# Varying a nanobody against a bacterial DUF1398 protein

This site on a bacterial DUF1398 domain-containing protein posed a mixed chemical problem. A binder had to cover nonpolar side chains on a helix and neighboring loops while accommodating the glutamines and positively charged lysines among them.

Target sequence: MNLKTIKETVEKTLSAQITFPQVVGILLQEGIESYHVDYVRSENRYYTSEGETHLEPVPHDFSAAALEFSAEDVRKTIKRVQAGEINYIEFSKEVLKAGCVYYIAYLKGKKVIYFGREGEFHIEEFPKK

Starting nanobody: EVQLLESGGGEVQPGGSLRLSCAASGFPIYTAFMSWYRQAPGKQREWVSEIDLFADTDYAESVKGRFTISRDNAKNTLYLQMSSLRAEDTAVYYCAKAENWNFEKRGLHWGQGTLVTVKP

In silico complex, binder last:
């Protein structure tokens, strides 16, 4: 995997210069099968099918996740970011307020799973045509 | 600025083959859903084939087994390999880029088109 490309996707995501479909396309090109966004540790973790891994620091100053998890609020926030109504920073703050502590994007699995503090979850499948 | 430039159209006999190209600029083609459409004289533009972010392909029933969509990420170019061509395949062929992930409301960026004529 190309670490400069991964670092660039993170930087562009945080500056609202890249969309999630664009990130998906770039990471698939790099052979990445899944990645984790961990708000508690302020890091992303990337995985290839061959077992290659990379940890990318993603510093932020967001408030801690709410104690209770709301799958409905997570789903509503996802719809707003998909419609372009909010950027990634706003999306991150909203899922944290909904109780999300980290999420895992499964690029080959074509879904994202959002997790609460006690293992609550919401599965969001990629849009199908 | 997104630009799509089709080429490779021309005249061909029934049963012949042709490869269309679409040179893309302004975005990496592997970050978008890319598709081919065609418009026959006097008819509405119709979907032909699509390749998605995952390199999965799909085809209109009328062209399955005869047409193959592909891309070359290094050349940033989309292709349509056409074989076993028939008179009803005569049309202007267009390359298209989806503007967003939301299929229900997404717009398409179009190329200028390239004419394919299959002689009767």
């Amino acid at each position: 995997m190309n670490l400069k490309t991964i670092k660039e996707t993170v930087e562009k995501t945080l500056s609202a210069q890249i969309t999630f479909p664009q990130v998906v396309g770039i990471l698939l090109q790099e052979g990445i099968e899944s990645y984790h966004v961990d708000y508690v540790r302020s890091e992303n973790r990337y995985y290839t099918s061959e077992g290659e891994t990379h940890l990318e620091p993603v510093p932020h100053d967001f408030s801690a996740a709410a104690l209770e998890f709301s799958a409905e609020d997570v789903r509503k926030t996802i719809k707003r970011v998909q419609a372009g109504e909010i950027n990634y920073i706003e999306f991150s703050k909203e899922v944290l307020k909904a109780g999300c502590v980290y999420y895992i994007a499964y690029l080959k699995g074509k879904k994202v799973i959002y997790f609460g503090r006690e293992g609550e979850f919401h599965i969001e499948e990629f849009p199908k045509k | 600025e997104v630009q799509l430039l089709e080429s490779g159209g021309g005249e061909v006999q029934p049963g012949g083959s042709l490869r269309l190209s679409c040179a893309a600029s302004g975005f990496p083609i592997y970050t978008a859903f890319m598709s081919w459409y065609r418009q026959a004289p006097g008819k509405q533009r119709e979907w032909v084939s699509e390749i998605d972010l995952f390199a999965d392909t799909d085809y209109a029933e009328s062209v399955k087994g005869r047409f193959t969509i592909s891309r070359d990420n290094a050349k940033n170019t989309l292709y349509l390999q056409m074989s076993s061509l028939r008179a009803e395949d005569t049309a202007v062929y267009y390359c298209a880029k989806a503007e967003n992930w939301n299929f229900e409301k997404r717009g398409l960026h179009w190329g200028q088109g390239t004419l394919v004529t299959v002689k009767p």

All structures and shifts in binding described here came from computation, not experiment. Residues are numbered sequentially along each chain, without an antibody numbering scheme. Each round changed the current lead, initially the starting nanobody.

## Round 1: tyrosine 30 to isoleucine

The binder's Tyr30, in CDR1, lay against Gly25, Ile26 and Gln29 of the target helix. The predicted effect of isoleucine on affinity was detrimental, so tyrosine stayed. The variant could not be placed reliably, but a branched chain may cover this surface less well than a flat ring.

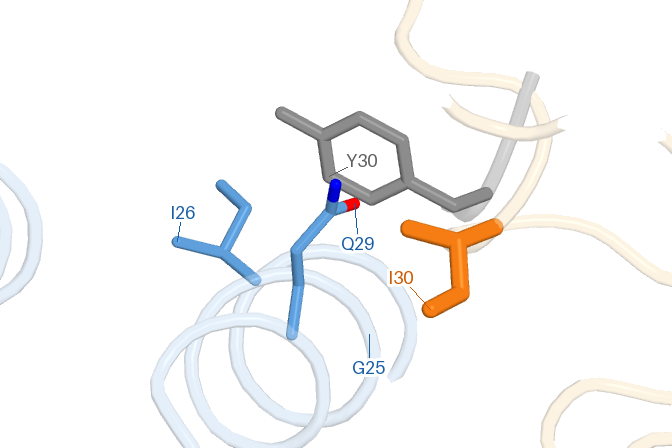
Tyrosine 30 to isoleucine beside target Gly25, Ile26 and Gln29, with the old side chain gray, the new orange and the target blue. The close-ups each come from a single predicted structure, whose polar contacts are dashed; the text goes by what most predictions agree on, which may be fewer bonds.

## Round 2: tyrosine 30 to glycine, aspartate 52 to serine

While Tyr30 met the target helix, Asp52 in CDR2 only grazed target Lys110. The modelled interaction lost strength against the current lead, and both changes were dropped. No dependable structure emerged. Losing the ring was a plausible cost, though serine's share was unknown.

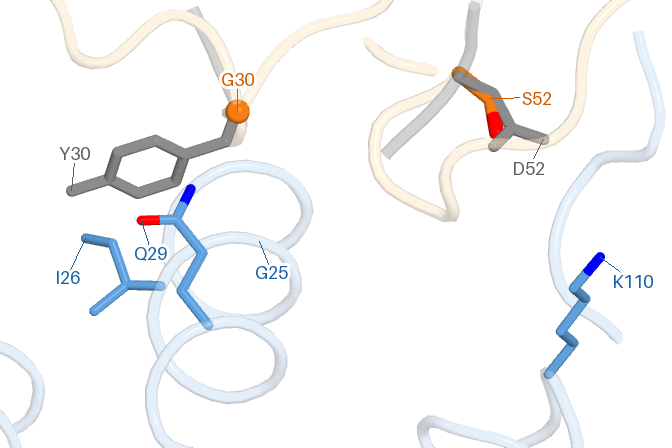
Tyrosine 30 to glycine and aspartate 52 to serine, with target Gly25, Ile26, Gln29 and Lys110.

## Round 3: leucine 53 to aspartate, phenylalanine 103 to tryptophan

Leu53 in CDR2 touched target Pro21 and Val24, and Phe103 in CDR3 lay along target Pro127, Lys128 and Lys129. Predicted binding was judged worse, and the lead stood. The variant's placement was uncertain, but a charge against nonpolar residues or an oversized ring could have been responsible.

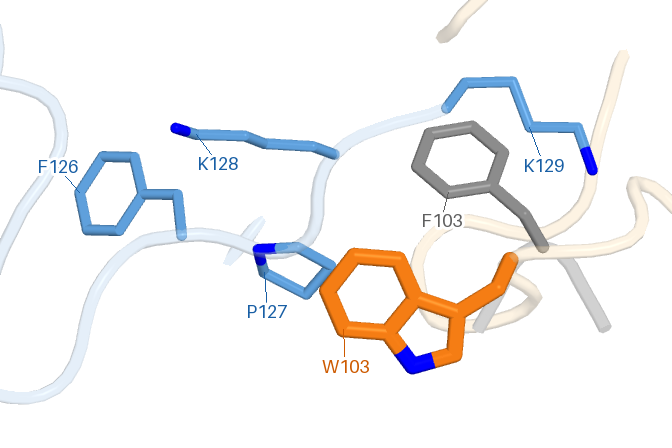
Phenylalanine 103 to tryptophan, overlaid on the earlier pose, with target Phe126 through Lys129.

## Round 4: phenylalanine 54 to tyrosine, phenylalanine 103 to tyrosine

Phe54 in CDR2 contacted target Val24, Leu28, Lys110 and Phe126, while Phe103 met the target's last three residues. In silico, adding a hydroxyl to each ring raised affinity, and this variant became the current lead.

Tyr54 rested against target Leu28, Leu107 and Lys110 and hydrogen-bonded to the Leu107 backbone. Tyr103 lay against target Lys128 and Lys129, and the binder's Asp58 gained a salt bridge to Lys129. The new polar contacts may have helped, but neither change could be credited alone.

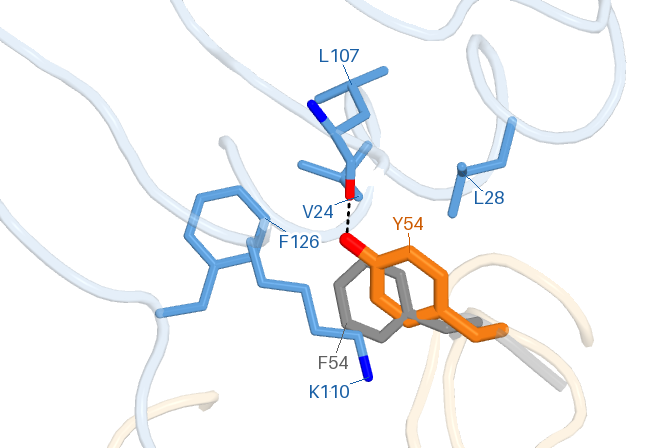
Phenylalanine 54 to tyrosine, with target Val24, Leu28, Leu107, Lys110 and Phe126.

## Round 5: tyrosine 30 to arginine, glutamate 50 to arginine

Tyr30 covered target Gly25, Ile26 and Gln29, and Glu50 in CDR2 brushed target Lys129. In predicted binding, the variant was severely impaired, and it was set aside. Its geometry was unresolved, but added positive charge near the target's lysines may have compounded the loss of the ring.

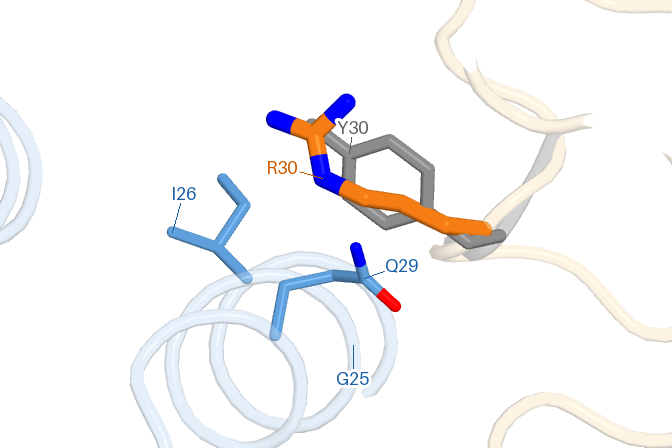
Tyrosine 30 to arginine, overlaid on the earlier pose, with target Gly25, Ile26 and Gln29.

## Round 6: leucine 53 to proline, tyrosine 54 to phenylalanine

Leu53 sat on target Pro21 and Val24, and Tyr54 bonded to the backbone of target Leu107. The computed effect on affinity was strongly detrimental, so neither change was kept. No trustworthy complex resulted, though proline could have distorted CDR2 by restricting its backbone.

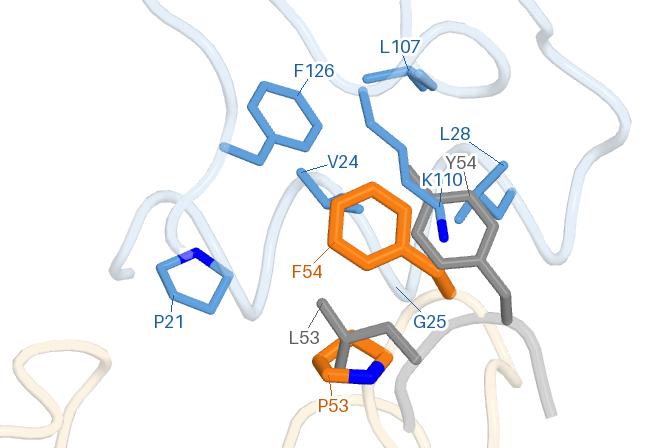
Leucine 53 to proline and tyrosine 54 to phenylalanine, with target Pro21, Val24, Leu28 and Leu107.

## Round 7: threonine 31 to glutamate

Thr31 in CDR1 leaned on target Gln22. With glutamate, the predicted interaction lost much of its strength, and threonine stayed. The new contacts could not be assigned, but a longer, charged side chain may have fitted poorly against the helix.

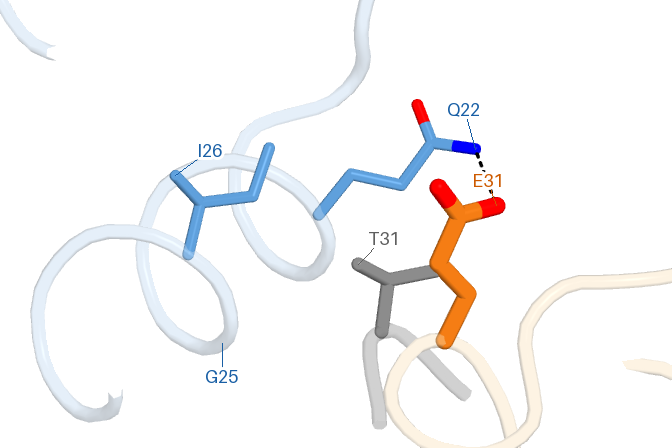
Threonine 31 to glutamate, with target Gln22, Gly25 and Ile26.

## Round 8: threonine 31 to leucine

The same threonine beside target Gln22 next became nonpolar. Modelled binding was judged far worse, and the lead held. There was again no reliable structure. Since charged and nonpolar replacements fared alike, their greater size or the missing hydroxyl seemed a likelier cause than charge.

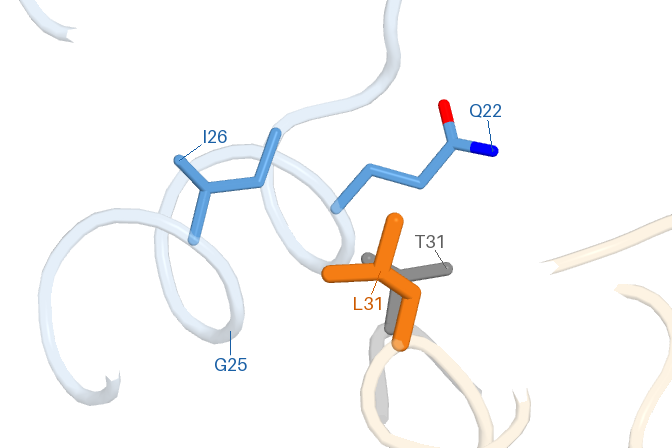
Threonine 31 to leucine, with target Gln22, Gly25 and Ile26.

## Round 9: leucine 53 to glutamate, tyrosine 103 to phenylalanine

Leu53 faced target Pro21 and Val24, while Tyr103 faced target Lys128 and Lys129. The pair was expected to lower affinity sharply and was discarded. The binding arrangement remained unclear, but stripping water from a carboxylate at a nonpolar patch is generally costly, and losing the hydroxyl may have added to that.

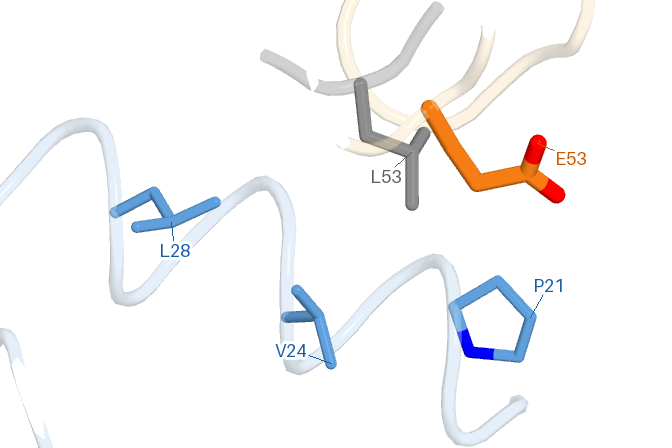
Leucine 53 to glutamate, with target Pro21, Val24 and Leu28.

## Round 10: tyrosine 30 to histidine, tryptophan 101 to methionine

Tyr30 lay on the target helix, and Trp101 in CDR3 spanned target Phe20, Pro21, Val24, Phe126 and Pro127. Computed binding was greatly impaired, so both residues stayed. No firm placement was found. Methionine probably could not bridge helix and tail as the broad indole had, though histidine may also have contributed.

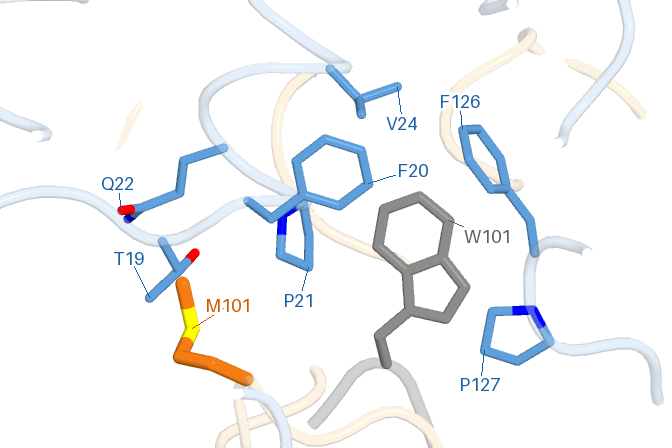
Tryptophan 101 to methionine, overlaid on the earlier pose, with target Phe20, Pro21, Val24, Phe126 and Pro127.

## Round 11: asparagine 102 to isoleucine, tyrosine 103 to glutamate

Asn102 in CDR3 skimmed target Gln82 and Pro127, while Tyr103 lay against the target's terminal lysines. The predicted effect on affinity was detrimental, leaving the lead in place.

Ile102 settled against target Gln82, but Glu103 held no lasting contact despite its complementary charge. This suggested that a ring along the lysines' hydrocarbon stems served better than an acid.

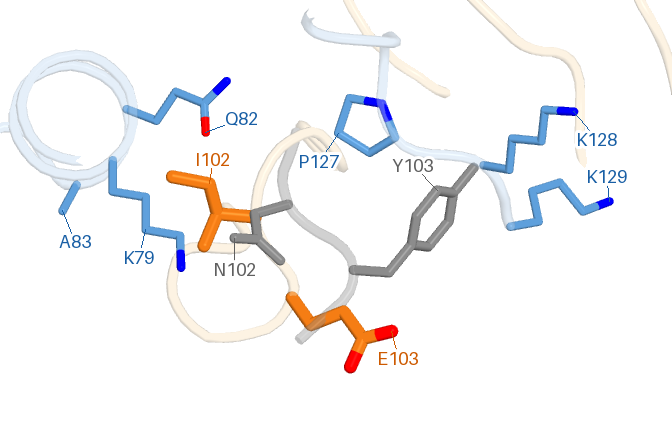
Asparagine 102 to isoleucine and tyrosine 103 to glutamate, with target Gln82, Pro127, Lys128 and Lys129.

## Round 12: tyrosine 54 to lysine, tyrosine 103 to aspartate

Tyr54 touched target Leu28, Leu107 and Lys110, and Tyr103 touched target Lys128 and Lys129. The modelled interaction weakened greatly, and the variant was dropped. Its contacts were indeterminate, but two rings were gone, and the new lysine may have repelled target Lys110.

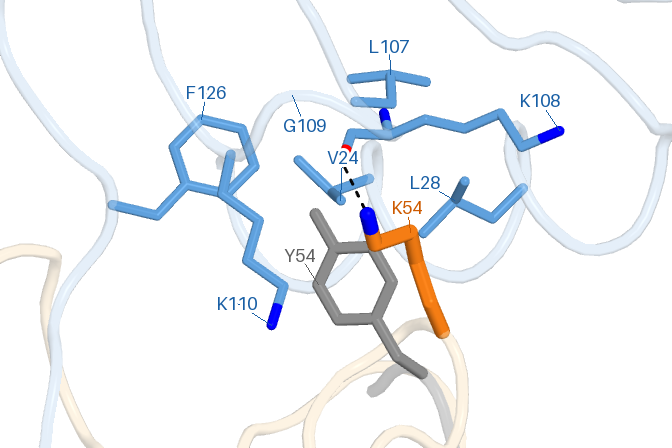
Tyrosine 54 to lysine, with target Val24, Leu28, Leu107, Lys110 and Phe126.

## Round 13: leucine 53 to phenylalanine

This change enlarged the nonpolar side chain resting on target Pro21 and Val24. Predicted binding was judged far worse, and leucine was retained. Although no credible complex showed why, the position appeared to need a particular shape as well as hydrophobicity.

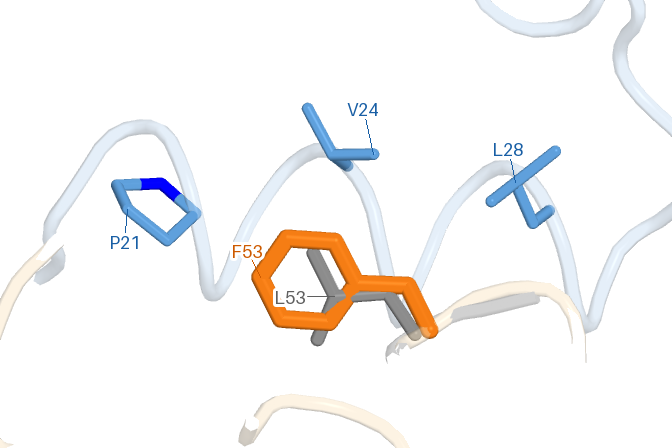
Leucine 53 to phenylalanine, with target Pro21, Val24 and Leu28.

## Round 14: tyrosine 54 to phenylalanine, tyrosine 103 to tryptophan

Tyr54 supplied the hydrogen bond to target Leu107, and Tyr103 flanked target Lys128 and Lys129. In silico, the pair lowered affinity and was not carried forward.

Phe54 lost that bond but met target Val24, Leu28, Lys110 and Phe126, whereas Trp103 scarcely reached target Lys129. The reduced contact with the tail was a plausible cause, though it was not isolated.

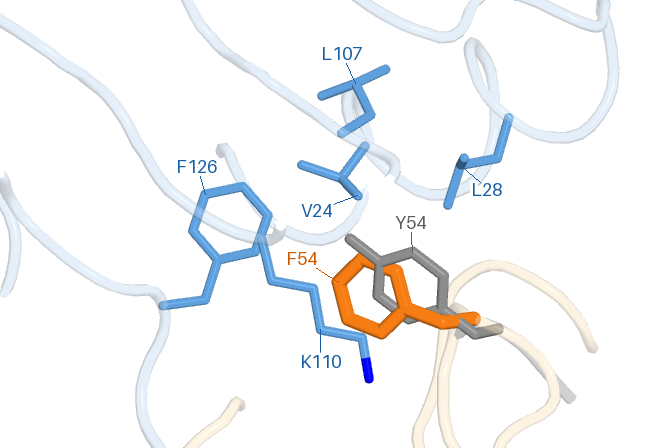
Tyrosine 54 to phenylalanine, with target Val24, Leu28, Leu107, Lys110 and Phe126.

## Round 15: leucine 53 to phenylalanine, tyrosine 54 to phenylalanine

Leu53 adjoined target Pro21 and Val24, and Tyr54 adjoined target Leu28, Leu107 and Lys110. Predicted binding was heavily impaired, so the lead remained. The variant had no convincing placement, and round 13 suggested that Phe53 alone could account for the loss.

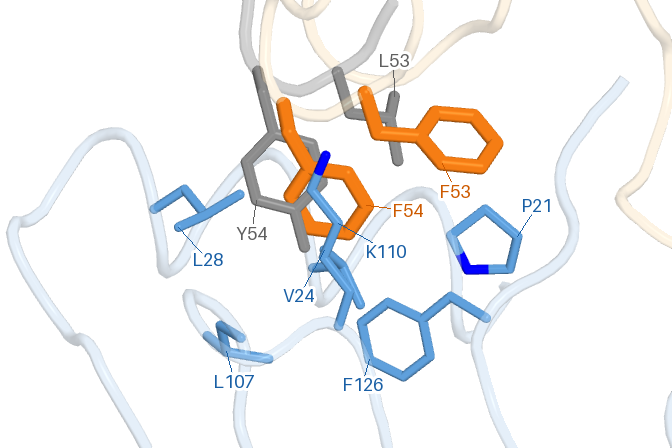
Leucine 53 and tyrosine 54 to phenylalanine, with target Pro21, Val24, Leu28, Leu107, Lys110 and Phe126.

## Round 16: tyrosine 54 to phenylalanine, asparagine 102 to aspartate

Tyr54 was bonded to target Leu107, while Asn102 made only glancing contact with target Gln82 and Pro127. The computed effect on affinity was beneficial, and the variant became the current lead.

Phe54 nestled among target Val24, Leu28, Lys110 and Phe126, Asp102 pressed against target Pro127, and the binder's Thr31 gained contact with target Ile26. A negative charge near the tail's lysines may have helped, although the two changes were not separated. The backbone hydrogen bond was evidently dispensable in this combination.

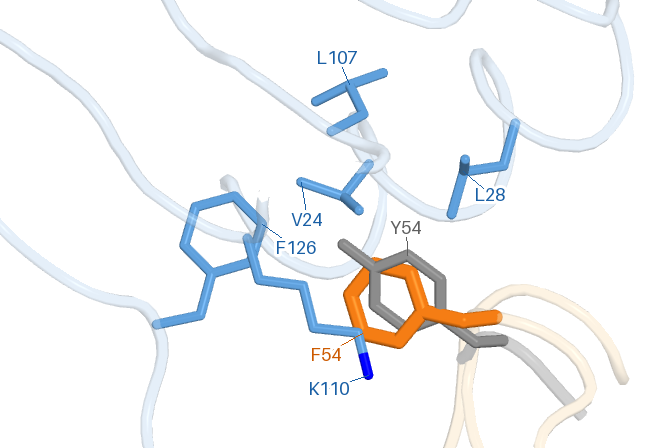
Tyrosine 54 to phenylalanine, with target Val24, Leu28, Leu107, Lys110 and Phe126.

## Round 17: aspartate 52 to threonine

Asp52 only just reached target Lys110. With threonine, the predicted interaction gained strength, giving a new lead. Thr52 made no persistent target contact, so the contacts did not explain the gain. An effect on the shape of CDR2 was one possibility.

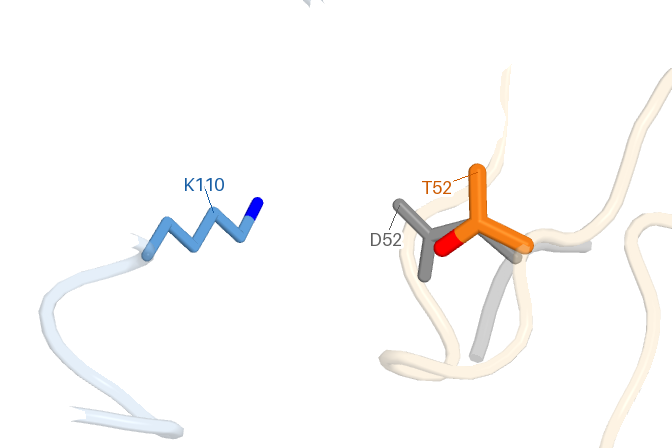
Aspartate 52 to threonine, with target Lys110.

## Round 18: threonine 31 to histidine

Thr31 now touched both Gln22 and Ile26 of the target. With histidine, modelled binding was judged far worse, and threonine stayed. The complex could not be modelled with confidence, but histidine, like glutamate and leucine, may have been too large for the space.

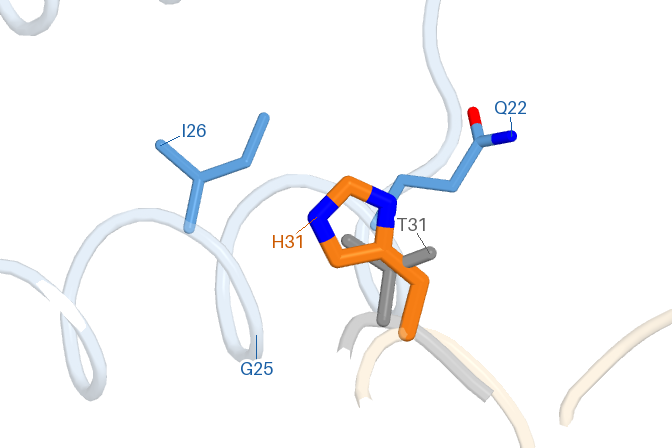
Threonine 31 to histidine, with target Gln22, Gly25 and Ile26.

## The best design

The lead from round 17 was the best overall, with far better predicted binding than the start and a confidently modelled interface. It carried aspartate 52 to threonine, asparagine 102 to aspartate and phenylalanine 103 to tyrosine, while position 54 had returned to phenylalanine.

Final sequence: EVQLLESGGGEVQPGGSLRLSCAASGFPIYTAFMSWYRQAPGKQREWVSEITLFADTDYAESVKGRFTISRDNAKNTLYLQMSSLRAEDTAVYYCAKAENWDYEKRGLHWGQGTLVTVKP

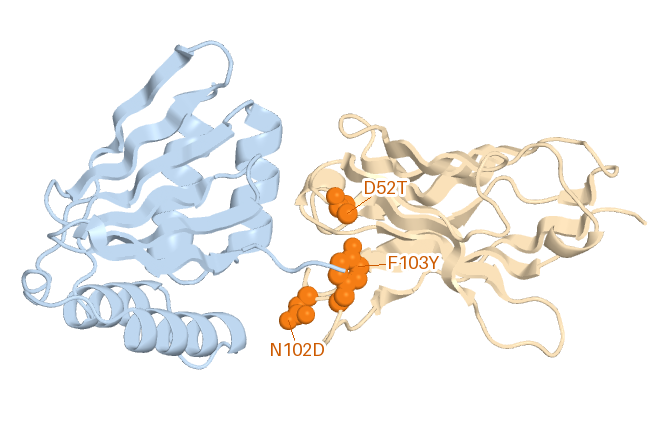
The final complex, with the target pale blue, the binder pale orange and side chains differing from the start as orange spheres.

## What this target wants from a binder

Against the target helix, the predictions favored a binder with tyrosine at 30, a small threonine at 31 and leucine at 53. Trp101 and Phe54 each linked that helix to target Phe126 with an aromatic surface. Tyrosine was also accommodated at 54, and the two rings were never compared alone.

Around this nonpolar center, the favored design paired its Asp56 with target Lys110 and its Asp58 with target Lys129, while framework Asn73 hydrogen-bonded to target Gln29. None of those positions was varied. Tyr103 and Asp102 lined the target's tail, each having arrived alongside another change, and threonine was preferred to aspartate at 52.

The predictions disfavored isoleucine at 30, larger residues at 31 and phenylalanine at 53. With less certainty, because the changes came in pairs, they also argued against other replacements for Tyr30, acids or proline at 53, positive charges at 50 or 54, methionine at 101, and acids or tryptophan at 103.